The target is a thioredoxin domain-containing protein from Neoptera, the group that includes most winged insects, and the sequence used here may represent just one domain of it.

Target sequence: MLKTSKIFGLRGIFSKSVSSTSASAKSFVIKDHYEFDKKVVNSDVPVIVNFHAEWCDPCKILTPLMETLLSDTKDVNLAVIDVDNNYDLVETFEVKAVPAVLAFRNGVVIDKFIGLIDNKVIEELINKLKVKQV

The binding partner was a 64-residue minibinder with three helices.

Starting design: QFNMKYSYLYLLAARYIITKKYGIPTKNYSEEEFRKLFEENYEKFSEEDRQFMIDYVEEFKALQ

Computed backbone of the complex, before any changes:
């Protein structure tokens, strides 16, 4: 009985063909969990996710900054999540304060920042997401 | 108990392994479809792959 040979059965279990849409370099608002799954988890490109709220004064600095920095960045998307409308995502990702930034690549979180971050941190994150595939 | 293993974070790690390690696409499964298949077949994953999923969730929770 070979432990590694049991993994080959996964192709029989997960047999759906790929039929995803091409990514677009966009900023978009996530309205619910289904949209998050489709546009972030199953995205063909890395996604930076910004959790914010209308009552969050530092968010008023960070969200526009991120939109600006990502507007010219190819192959990295920006998803904006209002914590007042997405309690399940806030709970799932343990977003304990806003603003928060999560970086998704290949459907997994590779970085998380709580609080305001500056241009250099955001630019380093973008570069990290674009270059590394391992 | 199983809540930790079946959290959404756990499913993200599972999708990652199936796609990146085994080259099997998972994008066309909704969360609900993927969760069902994953939960029904959890024991078919190797100990190494299950440990990766556990480690991923713990690493995520350590991000502060």
């Amino acid at each position: 009985m070979l432990k590694t040979s049991k993994i080959f059965g996964l192709r029989g279990i997960f047999s759906k063909s790929v039929s995803s849409t091409s990514a677009s370099a966009k900023s978009f608002v996530i309205k619910d969990h289904y949209e998050f799954d489709k546009k972030v988890v199953n995205s063909d490109v890395p996604v930076i996710v910004n959790f914010h709220a209308e009552w969050c004064d530092p968010c008023k600095i960070l969200t526009p900054l991120m939109e600006t920095l990502l507007s010219d960045t190819k192959d990295v998307n920006l998803a904006v999540i209002d914590v007042d409308n997405n309690y399940d995502l806030v709970e799932t990702f343990e977003v304990k304060a806003v603003p928060a930034v999560l970086a998704f690549r290949n459907g997994v979180v590779i970085d998380k920042f709580i609080g305001l971050i500056d241009n250099k941190v955001i630019e380093e994150l973008i570069n990290k997401l674009k270059v590394k595939q391992v | 108990q199983f809540n930790m293993k079946y959290s959404y974070l756990y499913l993200l790690a599972a999708r990652y392994i199936i796609t990146k390690k085994y080259g099997i696409p998972t994008k066309n499964y909704s969360e609900e479809e993927f969760r069902k298949l994953f939960e029904e077949n959890y024991e078919k994953f190797s100990e190494e792959d299950r440990q990766f999923m556990i480690d991923y969730v713990e690493e995520f929770k350590a991000l502060q």

The site combined the target's N-terminal stretch from K6 to S19, a helix running from H33 to N42, a patch around T92, F93 and E94, and the strands and turn from F104 to K112. All structures and effects were computed by comparing predicted complexes, and none was measured. Each trial made one mutation in the baseline, the best binder so far.

Trial 1 was Y29L, and predicted binding was reduced. From a binder loop, the tyrosine had rested against target F14 and K16 and hydrogen-bonded to the backbone of S15 and K16. Leucine, whose side chain cannot form such bonds, only grazed target N42, and the binder shifted position.

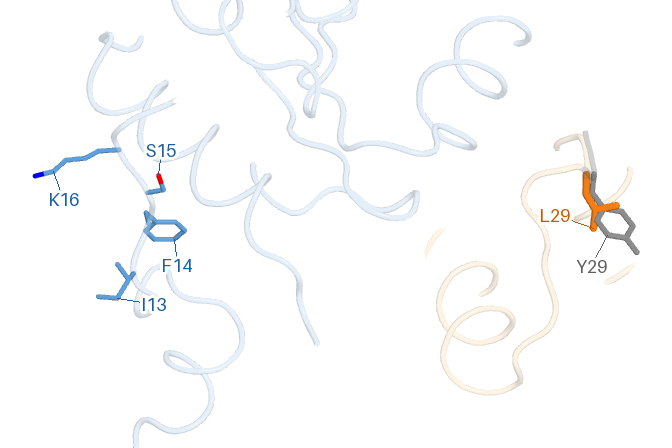
Y29L near target I13, F14, S15 and K16, with the old side chain in gray, the new one in orange and target residues in blue. Only one of the repeated predictions is pictured each time, with dashes for its possible hydrogen bonds; only those that persist from model to model count as bonds in the text.

In trial 2, F34M made the modelled interface deteriorate sharply. The phenylalanine, in the binder's second helix, had leaned on target F14, whereas the methionine variant could not be placed reliably. A flexible chain may be a poor substitute for a flat ring against this aromatic partner.

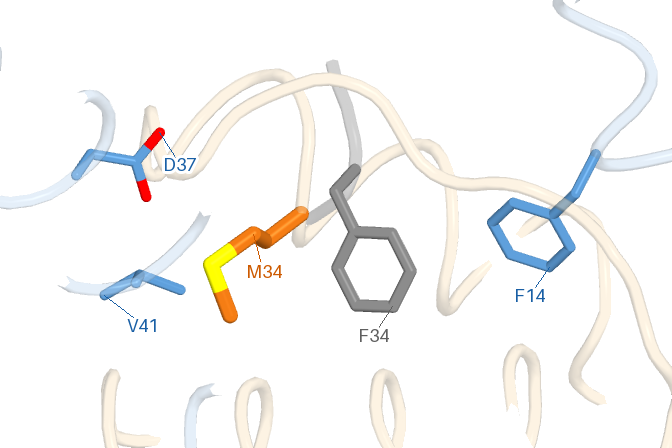
F34M, overlaid on the earlier design's pose, with target F14, D37 and V41.

L9F, in trial 3, was predicted to be strongly deleterious. Leucine in the binder's first helix had contacted target F93, and with phenylalanine there was no trustworthy binding arrangement. The larger, wholly nonpolar ring perhaps fitted this spot poorly.

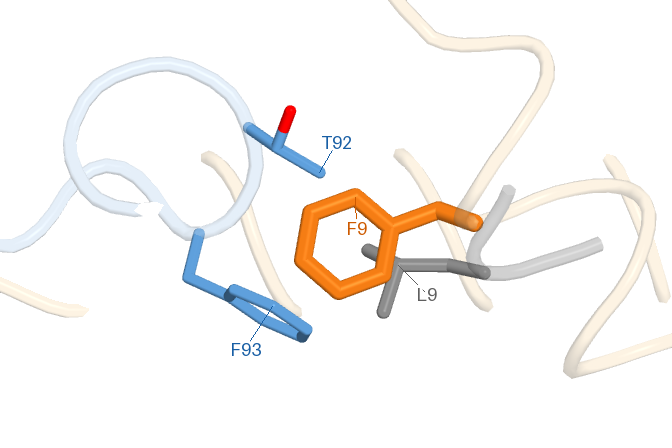
L9F beside target T92 and F93.

Trial 4 tested F38L, which was expected to hurt. This second-helix phenylalanine had only brushed target F14, and leucine made no lasting target contact. So small a loss hardly explains the result, though the ring may have supported neighbouring binder side chains.

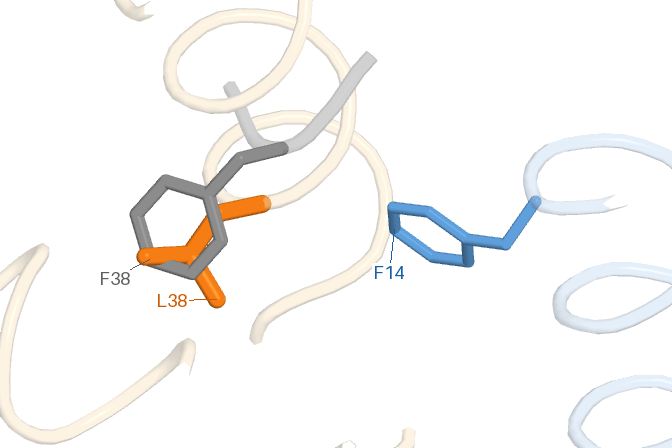
F38L with target F14.

With Q64V in trial 5, predicted binding fell. The binder's last residue gave up a faint contact with target K96, and binder Y8 lost touch with target V41. A short hydrophobic side chain may be ill suited to this charged edge of the site.

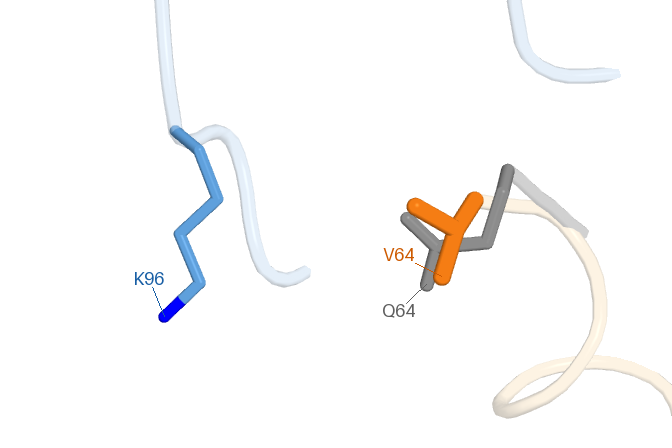
Q64V near target K96.

Trial 6 introduced Y8T, and the modelled interface deteriorated severely. From the first helix, the tyrosine had nestled among target H33, F36, V41, T92 and F93 while hydrogen-bonding to D37. Threonine left no dependable pose, probably because it keeps a hydroxyl but lacks the ring's reach and surface.

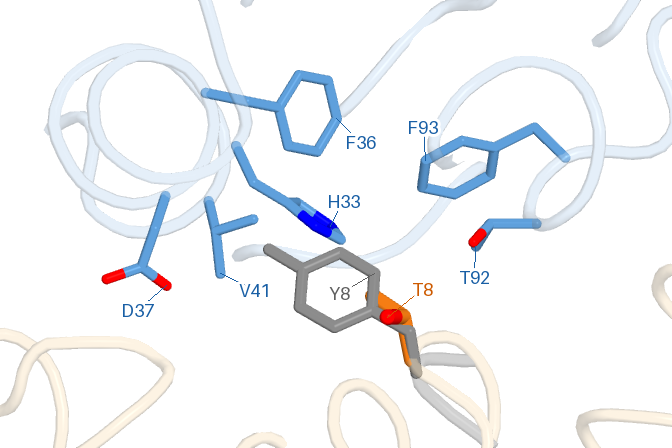
Y8T among target H33, F36, D37, V41, T92 and F93.

T19K, in trial 7, was predicted to be beneficial and became part of the baseline. The first-helix threonine had no consistent target contact, while the longer lysine just reached target N106. Binder K20 lost its own contact with N106, and binder N28 settled against target S17. These small shifts offer no clear explanation for the gain.

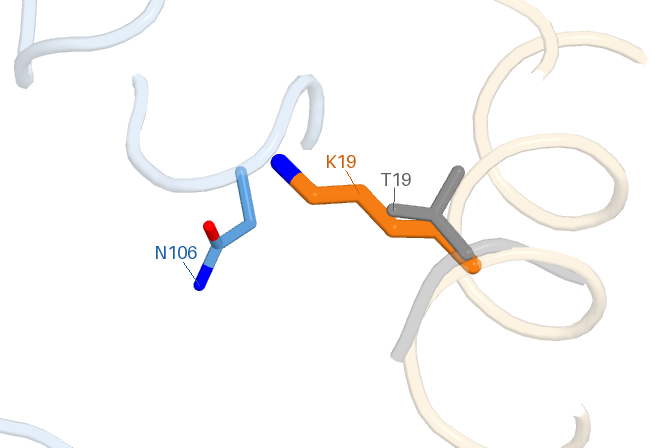
T19K beside target N106.

Trial 8 tried L9A, and predicted binding was greatly reduced. In this baseline, the leucine lay against both target T92 and F93. The alanine variant had no credible placement, suggesting that a methyl group was too small to cover that patch.

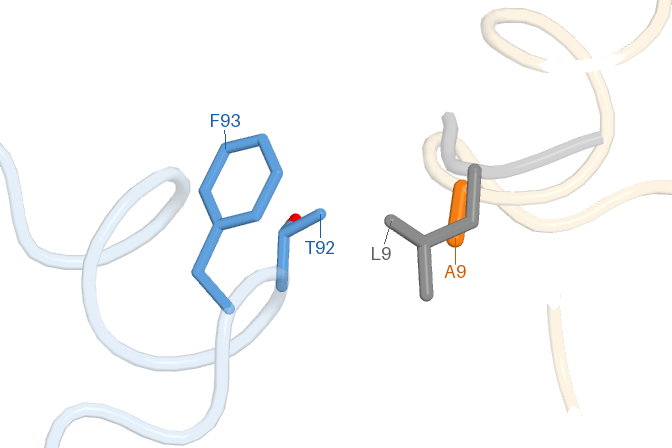
L9A with target T92 and F93.

Trial 9 repeated Y29L on the updated baseline, and it was again expected to hurt. Leucine gave up the tyrosine's packing and backbone hydrogen bonds along target F14 to K16, and the binder moved. New interactions appeared, including a salt bridge from binder K61 to target E94, but apparently did not compensate.

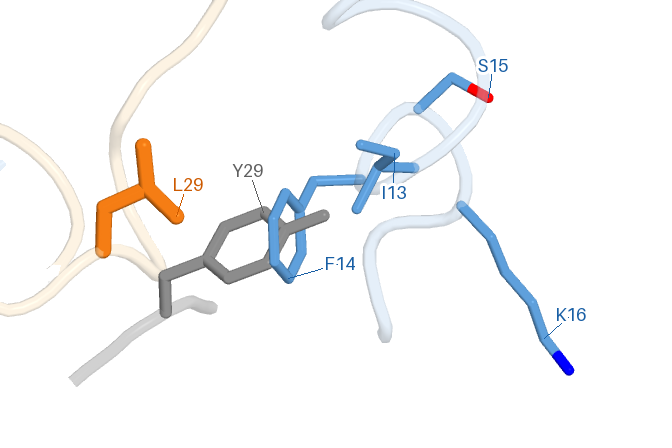
Y29L in the T19K background, with target I13, F14, S15 and K16.

For N28W in trial 10, the modelled interface deteriorated. The loop asparagine had fitted along target K16, S17 and V18 and hydrogen-bonded to the S17 backbone. Tryptophan retained only the bond from its own backbone to K16, and nearby binder P25 lost contact with target V18. A small polar side chain seems to follow this stretch better than a bulky ring.

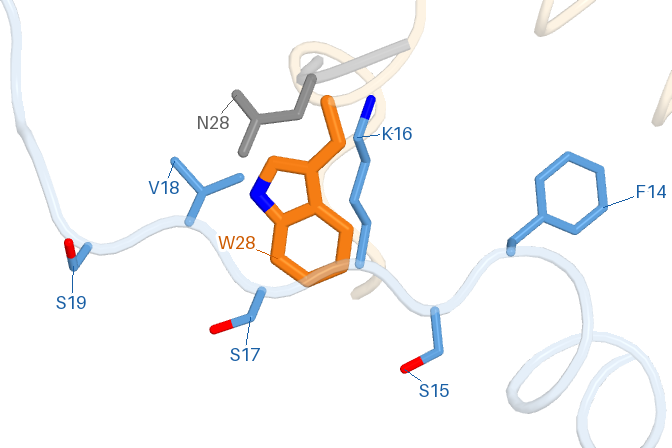
N28W alongside target F14 to S19.

A13F, in trial 11, was predicted to be highly deleterious. The first-helix alanine had made only glancing contact with target V108, yet phenylalanine left the binder without a reliable position. That light contact probably concealed a tight space with no room for a ring.

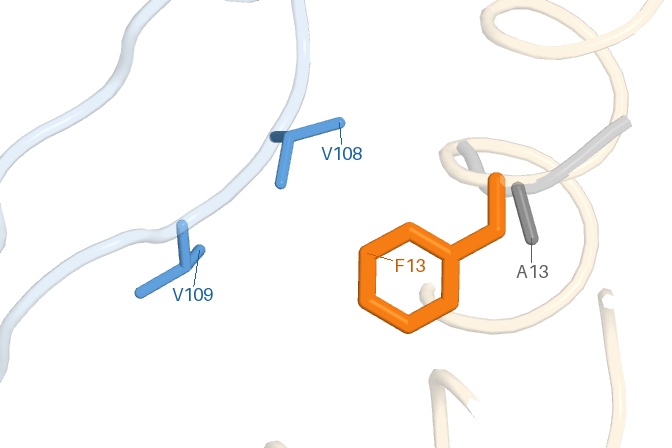
A13F near target V108 and V109.

In trial 12, E31H improved predicted binding and joined T19K in the baseline. The second-helix glutamate had touched and hydrogen-bonded to target H33, but it also held a negative charge close to target D37. Histidine merely skimmed D37, so relief of repulsion is a plausible cause. Elsewhere, the salt bridge from binder R15 to target D37 disappeared, while one formed from binder K61 to target E94.

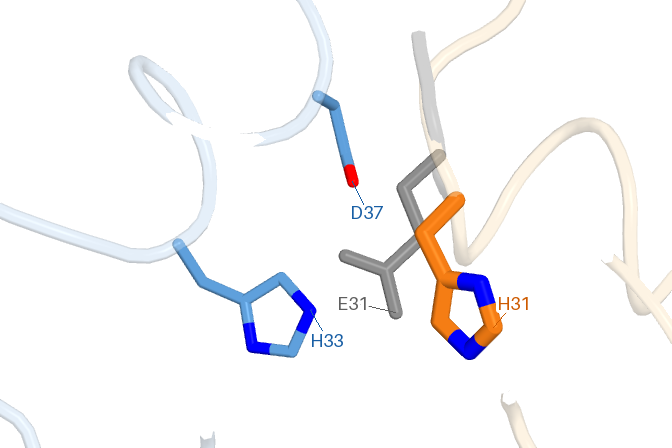
E31H with target H33 and D37.

Trial 13 brought L63Y, which was expected to hurt. Near the binder's C-terminus, tyrosine preserved leucine's contacts with target D111 and K112 and added a hydrogen bond to the backbone of I110. The contacts do not explain the decline, a reminder that an extra hydrogen bond need not improve a design.

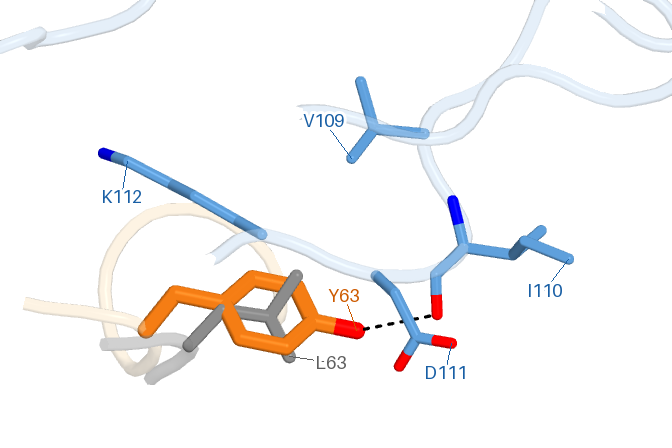
L63Y beside target V109, I110, D111 and K112.

After F60Q in trial 14, predicted binding dropped steeply. The third-helix phenylalanine had spanned target F93, E94, V109 and K112, and the glutamine variant could not be docked with confidence. A polar amide presumably could not replace the ring against the hydrophobic F93 and V109.

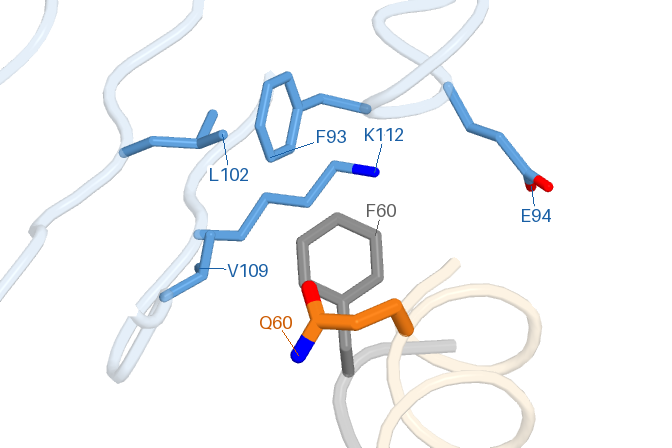
F60Q among target F93, E94, L102, V109 and K112.

Q51E, in trial 15, was predicted to be neutral and was not kept. Neither residue at this third-helix position stayed in contact with the target, which may be why the added charge mattered so little.

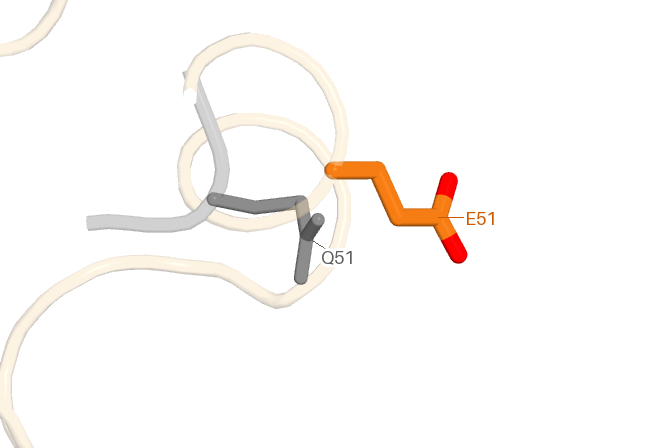
Q51E, with no target residue close enough to be drawn.

Trial 16 tested L9H, and the modelled interface improved, making this the new baseline. Leucine had by now been touching only target F93, whereas histidine lay against both T92 and F93 and hydrogen-bonded to the T92 backbone. Binder Y6 and Q64 also gained hydrogen bonds to target E94, although binder K61 lost its salt bridge there. Histidine may work because it covers more than alanine, is smaller than phenylalanine, and has a polar ring that can bond to the backbone.

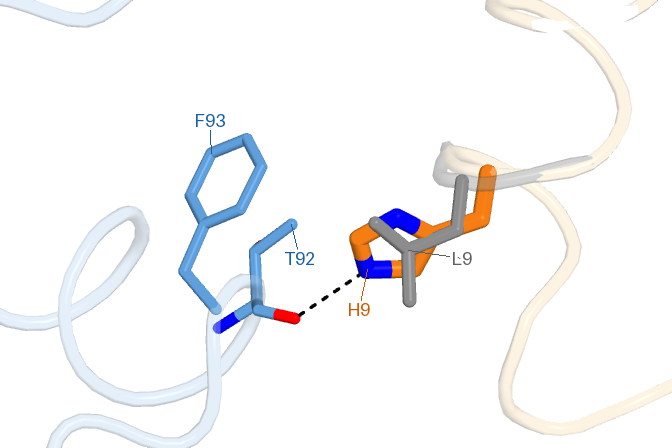
L9H against target T92 and F93.

The best design overall carried L9H, T19K and E31H. Its interface was modelled with confidence, and its predicted binding was far better than that of the starting design.

Final design: QFNMKYSYHYLLAARYIIKKKYGIPTKNYSHEEFRKLFEENYEKFSEEDRQFMIDYVEEFKALQ

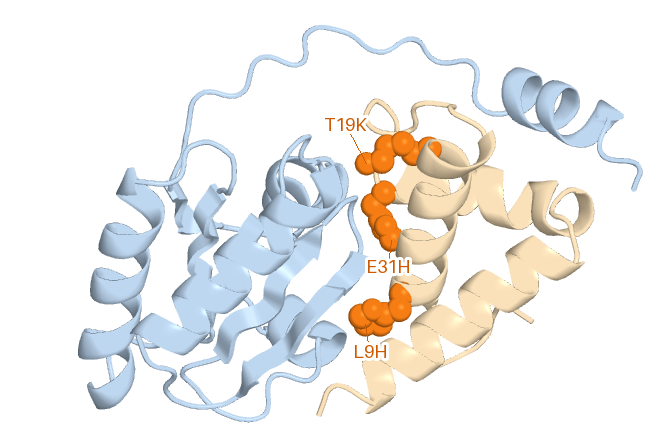
The final complex, with the target in pale blue, the binder in pale orange and side chains that differ from the start as orange spheres.

For this target, the predictions favor a binder that covers two hydrophobic regions. Around target F93, they call for aromatic rings at binder Y8 and F60, with the hydroxyl of Y8 reaching target H33 and D37, and for histidine at binder position 9 to combine packing with a bond to the T92 backbone. Around target F14, they favor rings at binder Y29, F34 and F38, with Y29 and the compact N28 hydrogen-bonding to the target backbone from S15 to S17.

At the margins, the predictions prefer lysine at binder position 19, leucine at 63 and a polar glutamine at 64, near target E94 and K96. They argue against bulky rings at binder positions 13 and 28, phenylalanine or alanine at 9, a negative charge at 31 beside target D37, and trading the interface aromatics for smaller or more flexible side chains.